The target was the nucleotide exchange factor GrpE from Streptomyces.

Target sequence: MSVREPDAGACARALRRQEDAHRARTERLMYGLIDVLDSFDRLLAAPAAGQEPDGGPGPGVGAIARQLERAVREEGLEPLGRVGEAADPLTHHVVDVRPVRGARHGTGIGAGAGARPPDADGEPPGSAERAGPGAETVVEVVRRGYRFHGRLLRPASVVIAVDGGTEPGAREP

Starting minibinder sequence: HDFYDFFFHHNLQLFFNTVRAYRRLRRRFRSRSPNRRRLRRLAAALEALIDEFRDRIIDLLSA

Backbone model:
């Protein structure tokens, strides 16, 4: 018995295998592109962070990195991980946690020796950044993540803030 | 007109933009940059990636 006659199921399986192979090859190229973008990130951070105003391998290298990033984004390679965004376990890999000084001191807890001992009906405006008490925020992106046409290639490796002191005041009725 | 046209277009655009970034980076080798060694490593990585994009484009044209 020869099964040389293609049926609709066999043709469909062959097409899926071919598509999967092309997708895998394209993703391999995207990982190579990501490694290059990581190398740009490291180069642009090479002066000790915060020691020089512009992170100085030369101003032209930053422009090259931005041009390449624009191009890859236009082709569907989306960077992930930004300082200040809410932590998201679907797109972030948390590598460390840090207490947030500003959130502990500046948000809603009032100043002075006592945090709001009176029952203030309206919580004072904790107006600065509002990540919300239940959302940790990214304070450092150790390595950016990437998504290609909606498919996660790798999560961002991030350090997130922990707000250790605001939840009791935030519920104040 | 299908799956191959989509991937061919993206690979071609990324190839040209990677070549452009490579050319622009190579112009920095003539400066006396303190990061010259790092710039050379980055240029080598870009060159390897350009070769990979080229090979992929050839594969897509041959399919």
């Amino acid at each position: 018995m020869s099964v040389r006659e293609p049926d609709a199921g066999a043709c469909a399986r062959a097409l899926r295998r071919q598509e999967d192979a092309h997708r895998a090859r394209t993703e391999r190229l995207m990982y190579g592109l990501i490694d290059v973008l990581d190398s740009f990130d490291r180069l642009l951070a090479a002066p000790a962070a915060g020691q020089e105003p512009d992170g100085g391998p030369g101003p032209g290298v930053g422009a090259i990195a931005r041009q390449l990033e624009r191009a890859v984004r236009e082709e569907g390679l989306e960077p992930l991980g930004r300082v200040g965004e809410a932590a998201d376990p679907l797109t972030h890999h948390v590598v460390d946690v840090r207490p947030v000084r500003g959130a502990r001191h500046g948000t809603g807890i009032g100043a002075g020796a006592g945090a709001r001992p009176p029952d203030a009906d309206g919580e004072p405006p904790g107006s600065a950044e509002r990540a919300g008490p239940g959302a940790e925020t990214v304070v450092e992106v150790v390595r950016r993540g990437y998504r290609f046409h909606g498919r996660l290639l790798r999560p961002a490796s991030v350090v997130i803030a922990v707000d250790g002191g605001t939840e009791p005041g935030a519920r104040e009725p | 007109h299908d799956f191959y046209d989509f991937f061919f277009h993206h690979n071609l655009q990324l190839f040209f933009n990677t070549v452009r970034a490579y050319r622009r980076l190579r112009r920095r080798f003539r400066s006396r940059s303190p990061n010259r060694r790092r710039l050379r490593r980055l240029a080598a990585a870009l060159e390897a990636l350009i070769d990979e994009f080229r090979d992929r484009i050839i594969d897509l044209l041959s399919a």

All structures and outcomes described here were computed rather than measured, and remain unverified predictions.

## Mutant 1

The binder first received Phe6Tyr, Leu14His, Ser33His and Phe53Met, and the predicted outcome was a large decline in binding. No reliable complex could be modelled. In the starting design, Leu14 lay among target Met30, Leu33, Val72 and Glu75, and Phe53 covered target Leu29 and Met30. A polar histidine and a flexible methionine may have served this largely hydrophobic patch poorly. Phe6 had rested against target His149, while Ser33, in the binder's loop, had no stable partner.

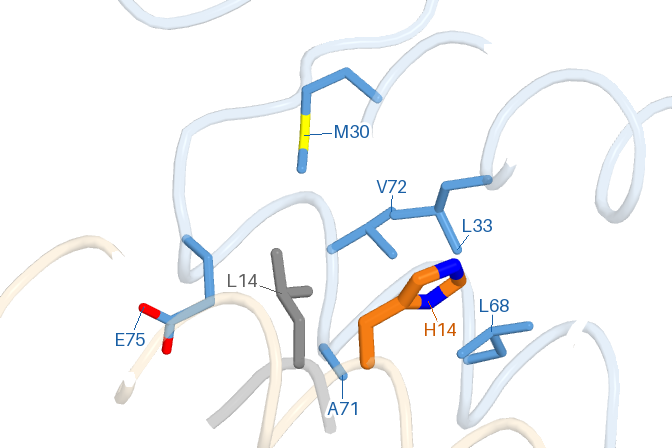
Leu14His, superposed on the earlier pose, with the old side chain in gray, the new in orange, and target Met30, Leu33, Val72 and Glu75 in blue. Each close-up shows one of several predicted models, with close polar atoms joined by dashes; the text counts only contacts that most of the models share.

## Mutant 2

With Leu25Lys and Arg38Ile introduced, predicted affinity fell sharply. Leu25, on the binder's first helix, had met target Ile64, and Arg38, on the second, had met target Leu43. The mutant's placement was uncertain, but a charged lysine beside an isoleucine was a plausible liability.

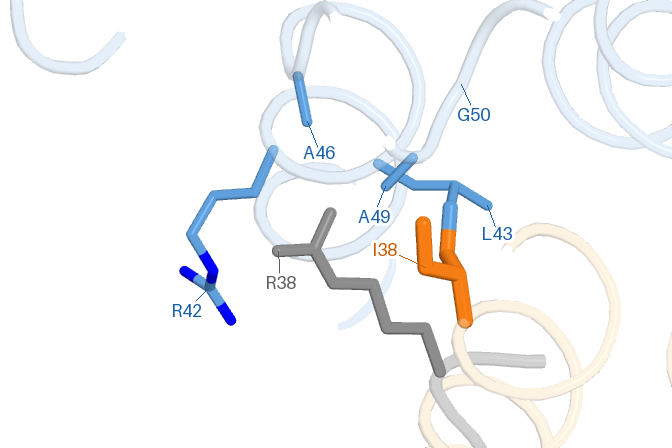
Arg38Ile, shown with target Arg42, Leu43 and Ala46.

## Mutant 3

Phe6Leu, Asn17Leu, Ser33Phe and Leu42Ile together were predicted to disfavor complex formation strongly. Leu6 lost the contact with target His149, and Leu17 stayed beside target Ala71 but could not hydrogen-bond to Gln67. Ile42 touched target Ser39 as well as Phe40, while binder Phe33 and Leu39 reached target Val61. Binder Leu25 shifted from target Ile64 to Phe40, and binder Arg24 bonded to target Gln67. These mixed changes did not clearly explain so large a decline.

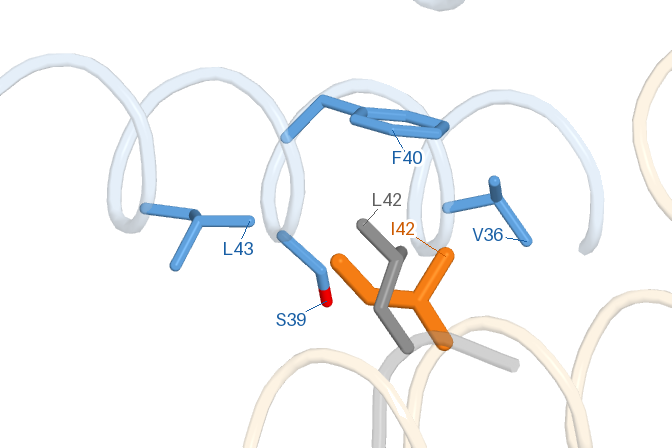
Leu42Ile, shown with target Val36, Ser39, Phe40 and Leu43.

## Mutant 4

The computed affinity of the Phe3Lys, Leu14Phe, Arg28Gln and Phe53Met mutant came out far behind the best design so far, and no dependable pose emerged. Phe3 had lain against target Glu19 and His22, and Arg28 against target Gly60. Phenylalanine kept position 14 hydrophobic but may have been too bulky between target Leu33 and Val72. The recurring Phe53Met was an equally possible cause.

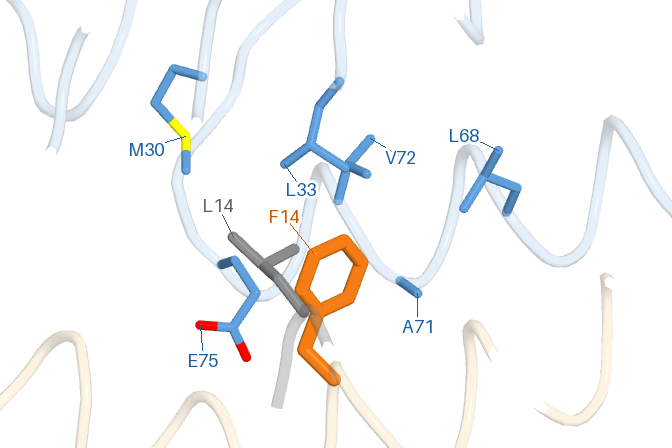
Leu14Phe, shown with target Met30, Leu33, Val72 and Glu75.

## Mutant 5

Arg24Phe with Ser33Gly was flagged as greatly lowering predicted affinity. Arg24 had leaned on target Ile64, and Ser33 had made no lasting contact. A rigid ring may have fitted badly beside that isoleucine, or glycine may have loosened the binder's loop. Without a credible model of the complex, the cause remained open.

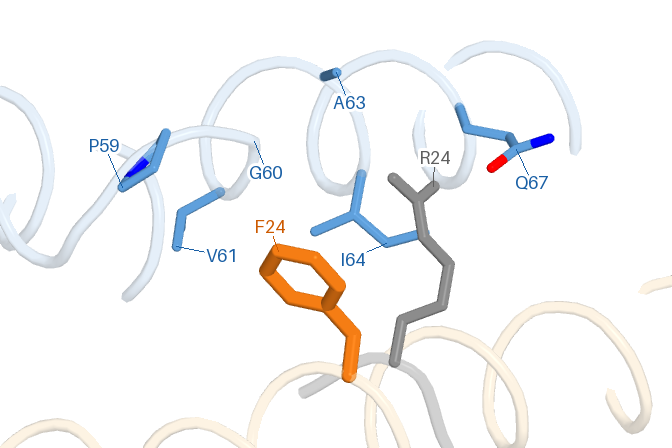
Arg24Phe, shown with target Pro59, Gly60, Ile64 and Gln67.

## Mutant 6

Ala21Trp, Arg28Met, Glu52Gln and Arg56Thr were examined next, and were predicted to reduce binding severely. The binder could no longer be placed with confidence. Ala21 had only grazed target Ile64 and Gln67, but tryptophan may have needed more room than was available. The other substitutions altered Arg28 beside target Gly60, Glu52 beside target Leu29, and Arg56, which had hydrogen-bonded to target His22 and extended along Arg25 and Leu29.

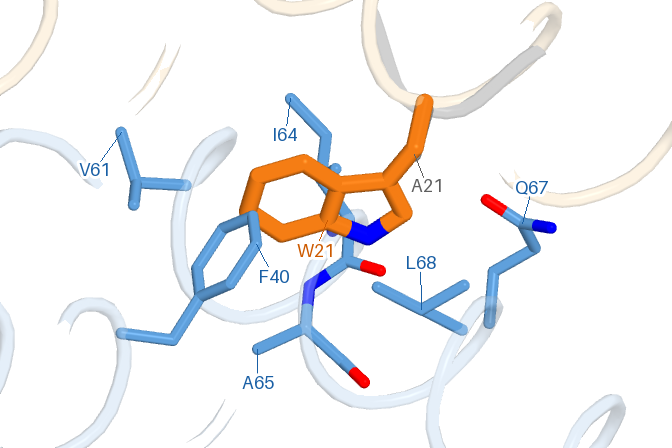
Ala21Trp, superposed on the earlier pose, with target Phe40, Ile64, Gln67 and Leu68.

## Mutant 7

The binder was given Leu14Asn, Leu25Ile, Asn35Gln and Leu42Lys, and the computed result was a steep loss of binding, with no trustworthy pose. Asparagine put a polar group where Leu14 had met target Met30, Leu33 and Val72, and lysine put a charge where Leu42 had met target Phe40. Burying either was probably costly. The changes to Leu25, near target Ile64, and Asn35, near target Leu43 and Pro57, were chemically milder.

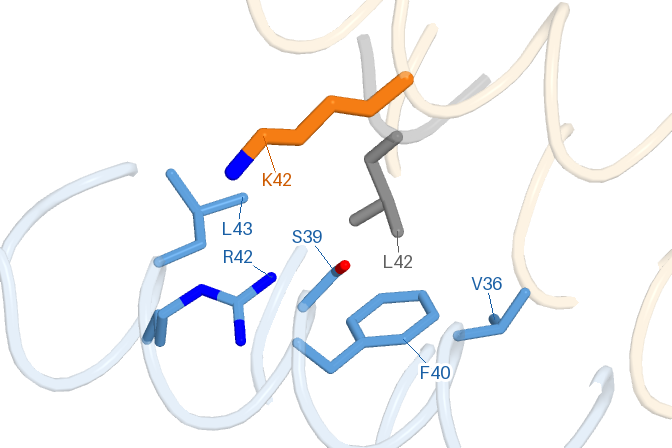
Leu42Lys, superposed on the earlier pose, with target Val36, Phe40 and Leu43.

## Mutant 8

Once Arg24Asp and Leu49Asn were introduced, modelled affinity dropped substantially, and the complex was poorly defined. Position 24, next to target Ile64, had its charge reversed. Leu49 had fitted against target Gly32 and Leu33. Because glycine leaves a shallow hollow on a helix that a neighboring leucine can fill, the polar asparagine may have been a poor replacement.

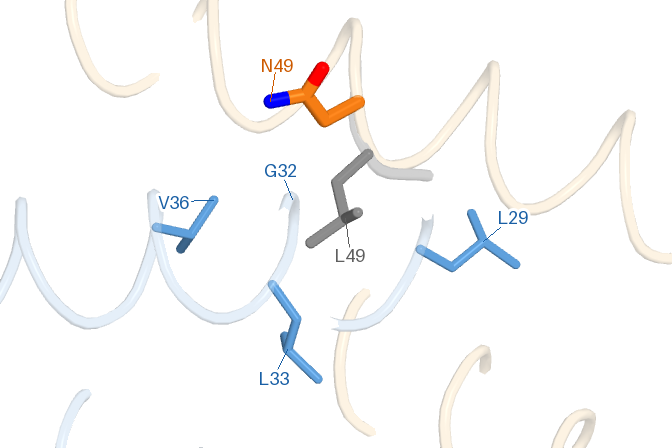
Leu49Asn, superposed on the earlier pose, with target Leu29, Gly32, Leu33 and Val36.

## Mutant 9

Asn17Val with Phe53Tyr was predicted to leave complex formation essentially unaffected. Val17 gave up the hydrogen bond to target Gln67 but touched Leu68 as well as Ala71. Tyr53 retained target Leu29 and lost Met30. Elsewhere, binder Arg24 bonded to target Gln67, binder Arg28 met target Val61, and binder Asp59 formed a salt bridge with target Arg25. Gains and losses may have cancelled, and the starting design was retained.

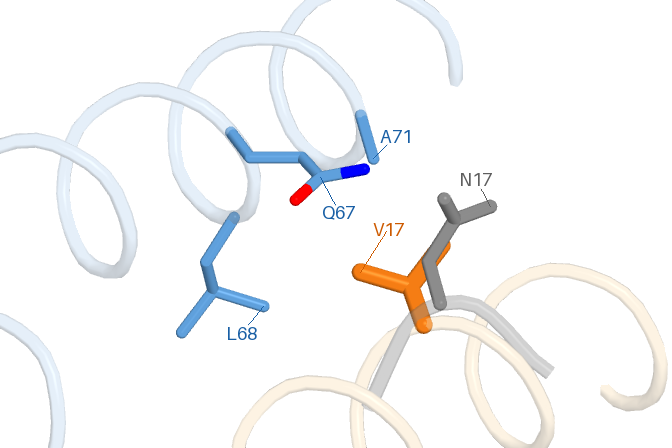
Asn17Val, shown with target Gln67, Leu68 and Ala71.

## Mutant 10

Set against the best design so far, the Tyr4Gln, Arg24Asp, Phe53Val and Arg56Met mutant fell well short in predicted affinity. Tyr4 had hydrogen-bonded to target Gln18 and His22, with its ring against the latter, and valine was probably too short to cover target Leu29 and Met30 as Phe53 had. The arginines beside target Ile64 and Arg25 were also replaced. No convincing pose was obtained, and the effects could not be separated.

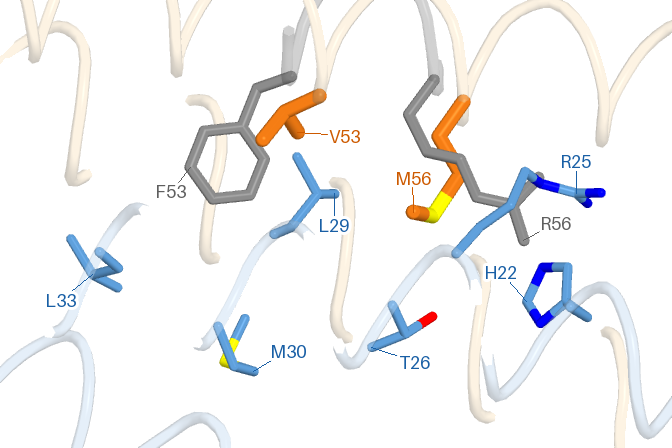
Arg56Met and Phe53Val, shown with target His22, Arg25, Leu29 and Met30.

## Mutant 11

The pair Thr18Leu and Arg56Met registered a rise in predicted affinity. Arg56 had hydrogen-bonded to target His22, but held its positive charge close to target Arg25. Met56 gave up those bonds and lay along target Arg25, Thr26 and Leu29, plausibly relieving repulsion while preserving nonpolar contact. Leu18 brushed target Leu33 in addition to Leu68, which threonine had also grazed.

Binder Asp59 paired with target Arg25, binder Arg24 bonded to target Gln67, and binder Phe3 reached target Arg23. Meanwhile, binder His10 lost its bond to target His149, and binder Leu14 withdrew from target Met30 and Leu33. Neither substitution could be credited alone, and both were carried forward.

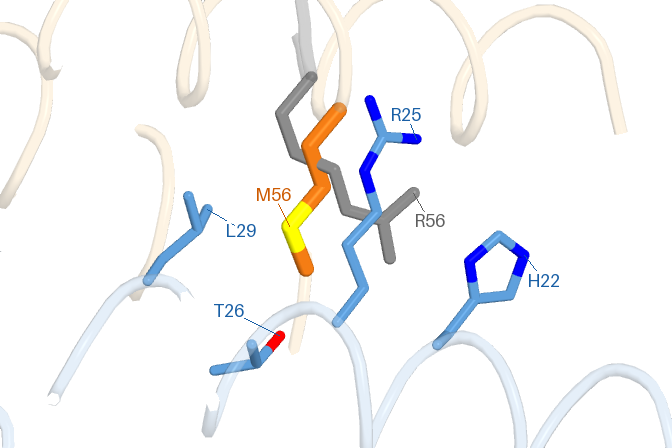
Arg56Met, shown with target His22, Arg25, Thr26 and Leu29.

## Mutant 12

His10Pro, Leu25Ala, Arg28Pro and Glu52Pro, made on this new background, were predicted to weaken binding markedly. The binder adopted a different pose in which none of these positions held a stable contact. His10 lost its hydrogen bond to target Glu75, Leu25 and Glu52 left target Ile64 and Leu29, and Arg28 lost its light touch near target Gly60. Proline cannot donate a backbone hydrogen bond, so it probably disrupted both binder helices.

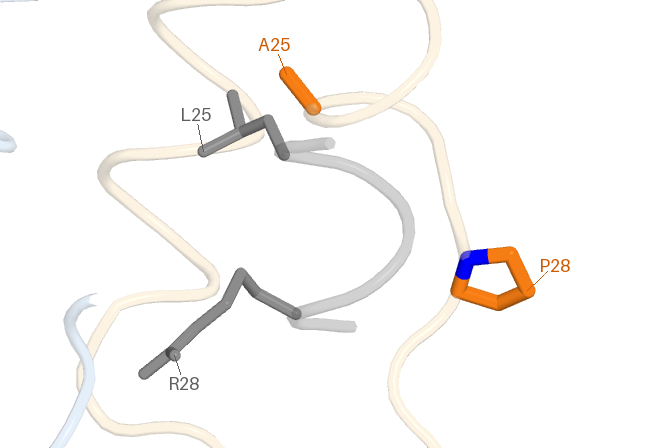
Arg28Pro and Leu25Ala, with the old binder superposed on the new pose and no target residue near enough to draw.

## Mutant 13

When the binder received His10Lys, Pro34Thr, Leu49His and Met56His, the predicted outcome was a decline. Lys10 only skimmed target Glu74 and Glu75, losing the histidine's hydrogen bond despite its complementary charge. His49 kept target Gly32 but lost Leu33 and Val36, consistent with a need for leucine-like character there. His56 hydrogen-bonded to target Thr26 and touched His22, Arg25 and Leu29, while Thr34 grazed target Glu52 and binder Leu46 gained contact with target Val36. These gains apparently did not compensate.

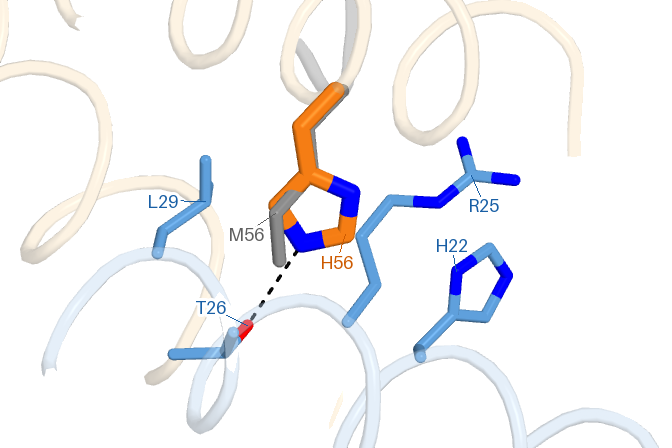
Met56His, shown with target His22, Arg25, Thr26 and Leu29.

## Mutant 14

With Phe7Ile, Gln13Arg, Arg24Asp and Ser31Arg introduced, predicted affinity rose. Gln13 had simply rested against target Glu75, whereas Arg13 added a salt bridge, a plausible source of the gain. Asp24 lost the bond to target Gln67 but lay against Pro59 and Ile64. Its acceptance here suggested that the accompanying substitutions had driven the declines in mutants 8 and 10.

Ile7 lost target His22 and Arg23 and only grazed Thr26, and Arg31, like the serine before it, had no stable partner. Binder His10 reached target Phe148, and binder Leu14 regained target Met30 and Leu33. All four substitutions were carried forward, although none was tested alone.

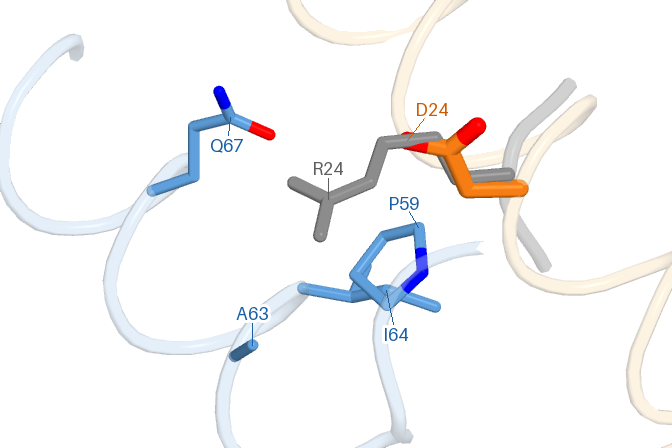
Arg24Asp, shown with target Pro59, Ala63, Ile64 and Gln67.

## Mutant 15

Asn17Phe, Leu46Gln, Phe53Lys and Met56Ala were expected to disfavor the complex heavily, and no reliable pose was found. Leu46 had covered target Val36 and Phe40, Phe53 target Leu29 and Met30, and Met56 target His22, Arg25 and Leu29. Making these side chains polar, charged or short probably stripped much of the second helix's hydrophobic face. Phenylalanine at position 17 may also have crowded target Ala71.

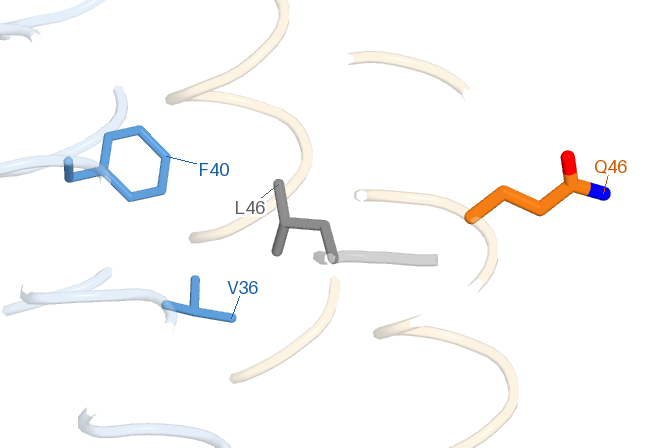
Leu46Gln, superposed on the earlier pose, with target Val36 and Phe40.

## Mutant 16

The modelled affinity of the Asn35Ile and Leu49Asn mutant trailed the best design so far by a wide margin, and its placement was uncertain. Asn35 had touched target Leu43 from the loop, while Leu49 had spanned target Gly32, Leu33 and Val36. Every polar replacement of Leu49 had now accompanied a decline, which implicated that position without excluding an effect on the loop.

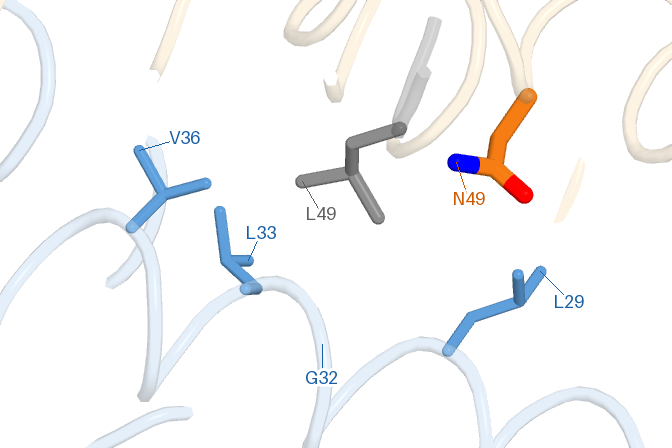
Leu49Asn, superposed on the earlier pose, with target Gly32, Leu33 and Val36.

## What the predictions favor

The best design overall was mutant 14, which carried Phe7Ile, Gln13Arg, Thr18Leu, Arg24Asp, Ser31Arg and Arg56Met. It was predicted to bind far better than the starting design, with a confidently modelled interface.

Final sequence: HDFYDFIFHHNLRLFFNLVRAYRDLRRRFRRRSPNRRRLRRLAAALEALIDEFRDMIIDLLSA

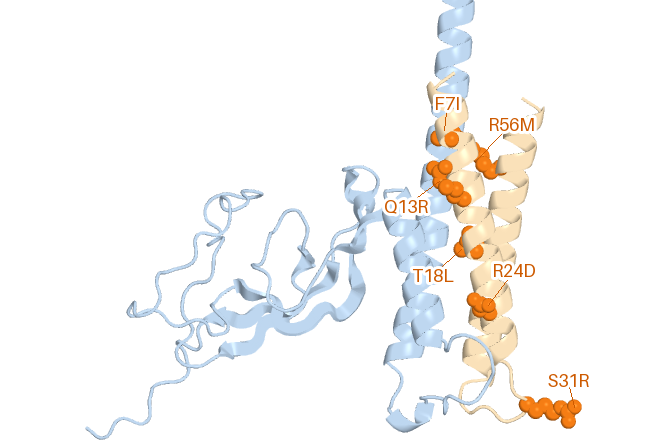
The final complex, with the target in pale blue, the binder in pale orange, and side chains that differ from the start as orange spheres.

The predictions favored a continuous hydrophobic face on the binder. Leu42, Leu46, Leu49 and Phe53 followed the target helix from Phe40 back to Leu29, while Leu14 sat among target Met30, Leu33 and Val72, Leu18 met target Leu68, and Leu25 met target Ile64. Position 53 appeared to need an aromatic ring, with tyrosine tolerated.

Around this core, the models favored His10 and a positive residue at position 13 facing target Glu75, an uncharged methionine at position 56 with Asp59 beside target Arg25, and aromatic Phe3 and Tyr4 against target His22. Since substitutions were always combined, these preferences remained inferences. On that evidence, a binder should avoid polar or charged residues on the hydrophobic face, bulky rings at positions 14, 17 and 21, positive charge next to target Arg25, and proline within either helix.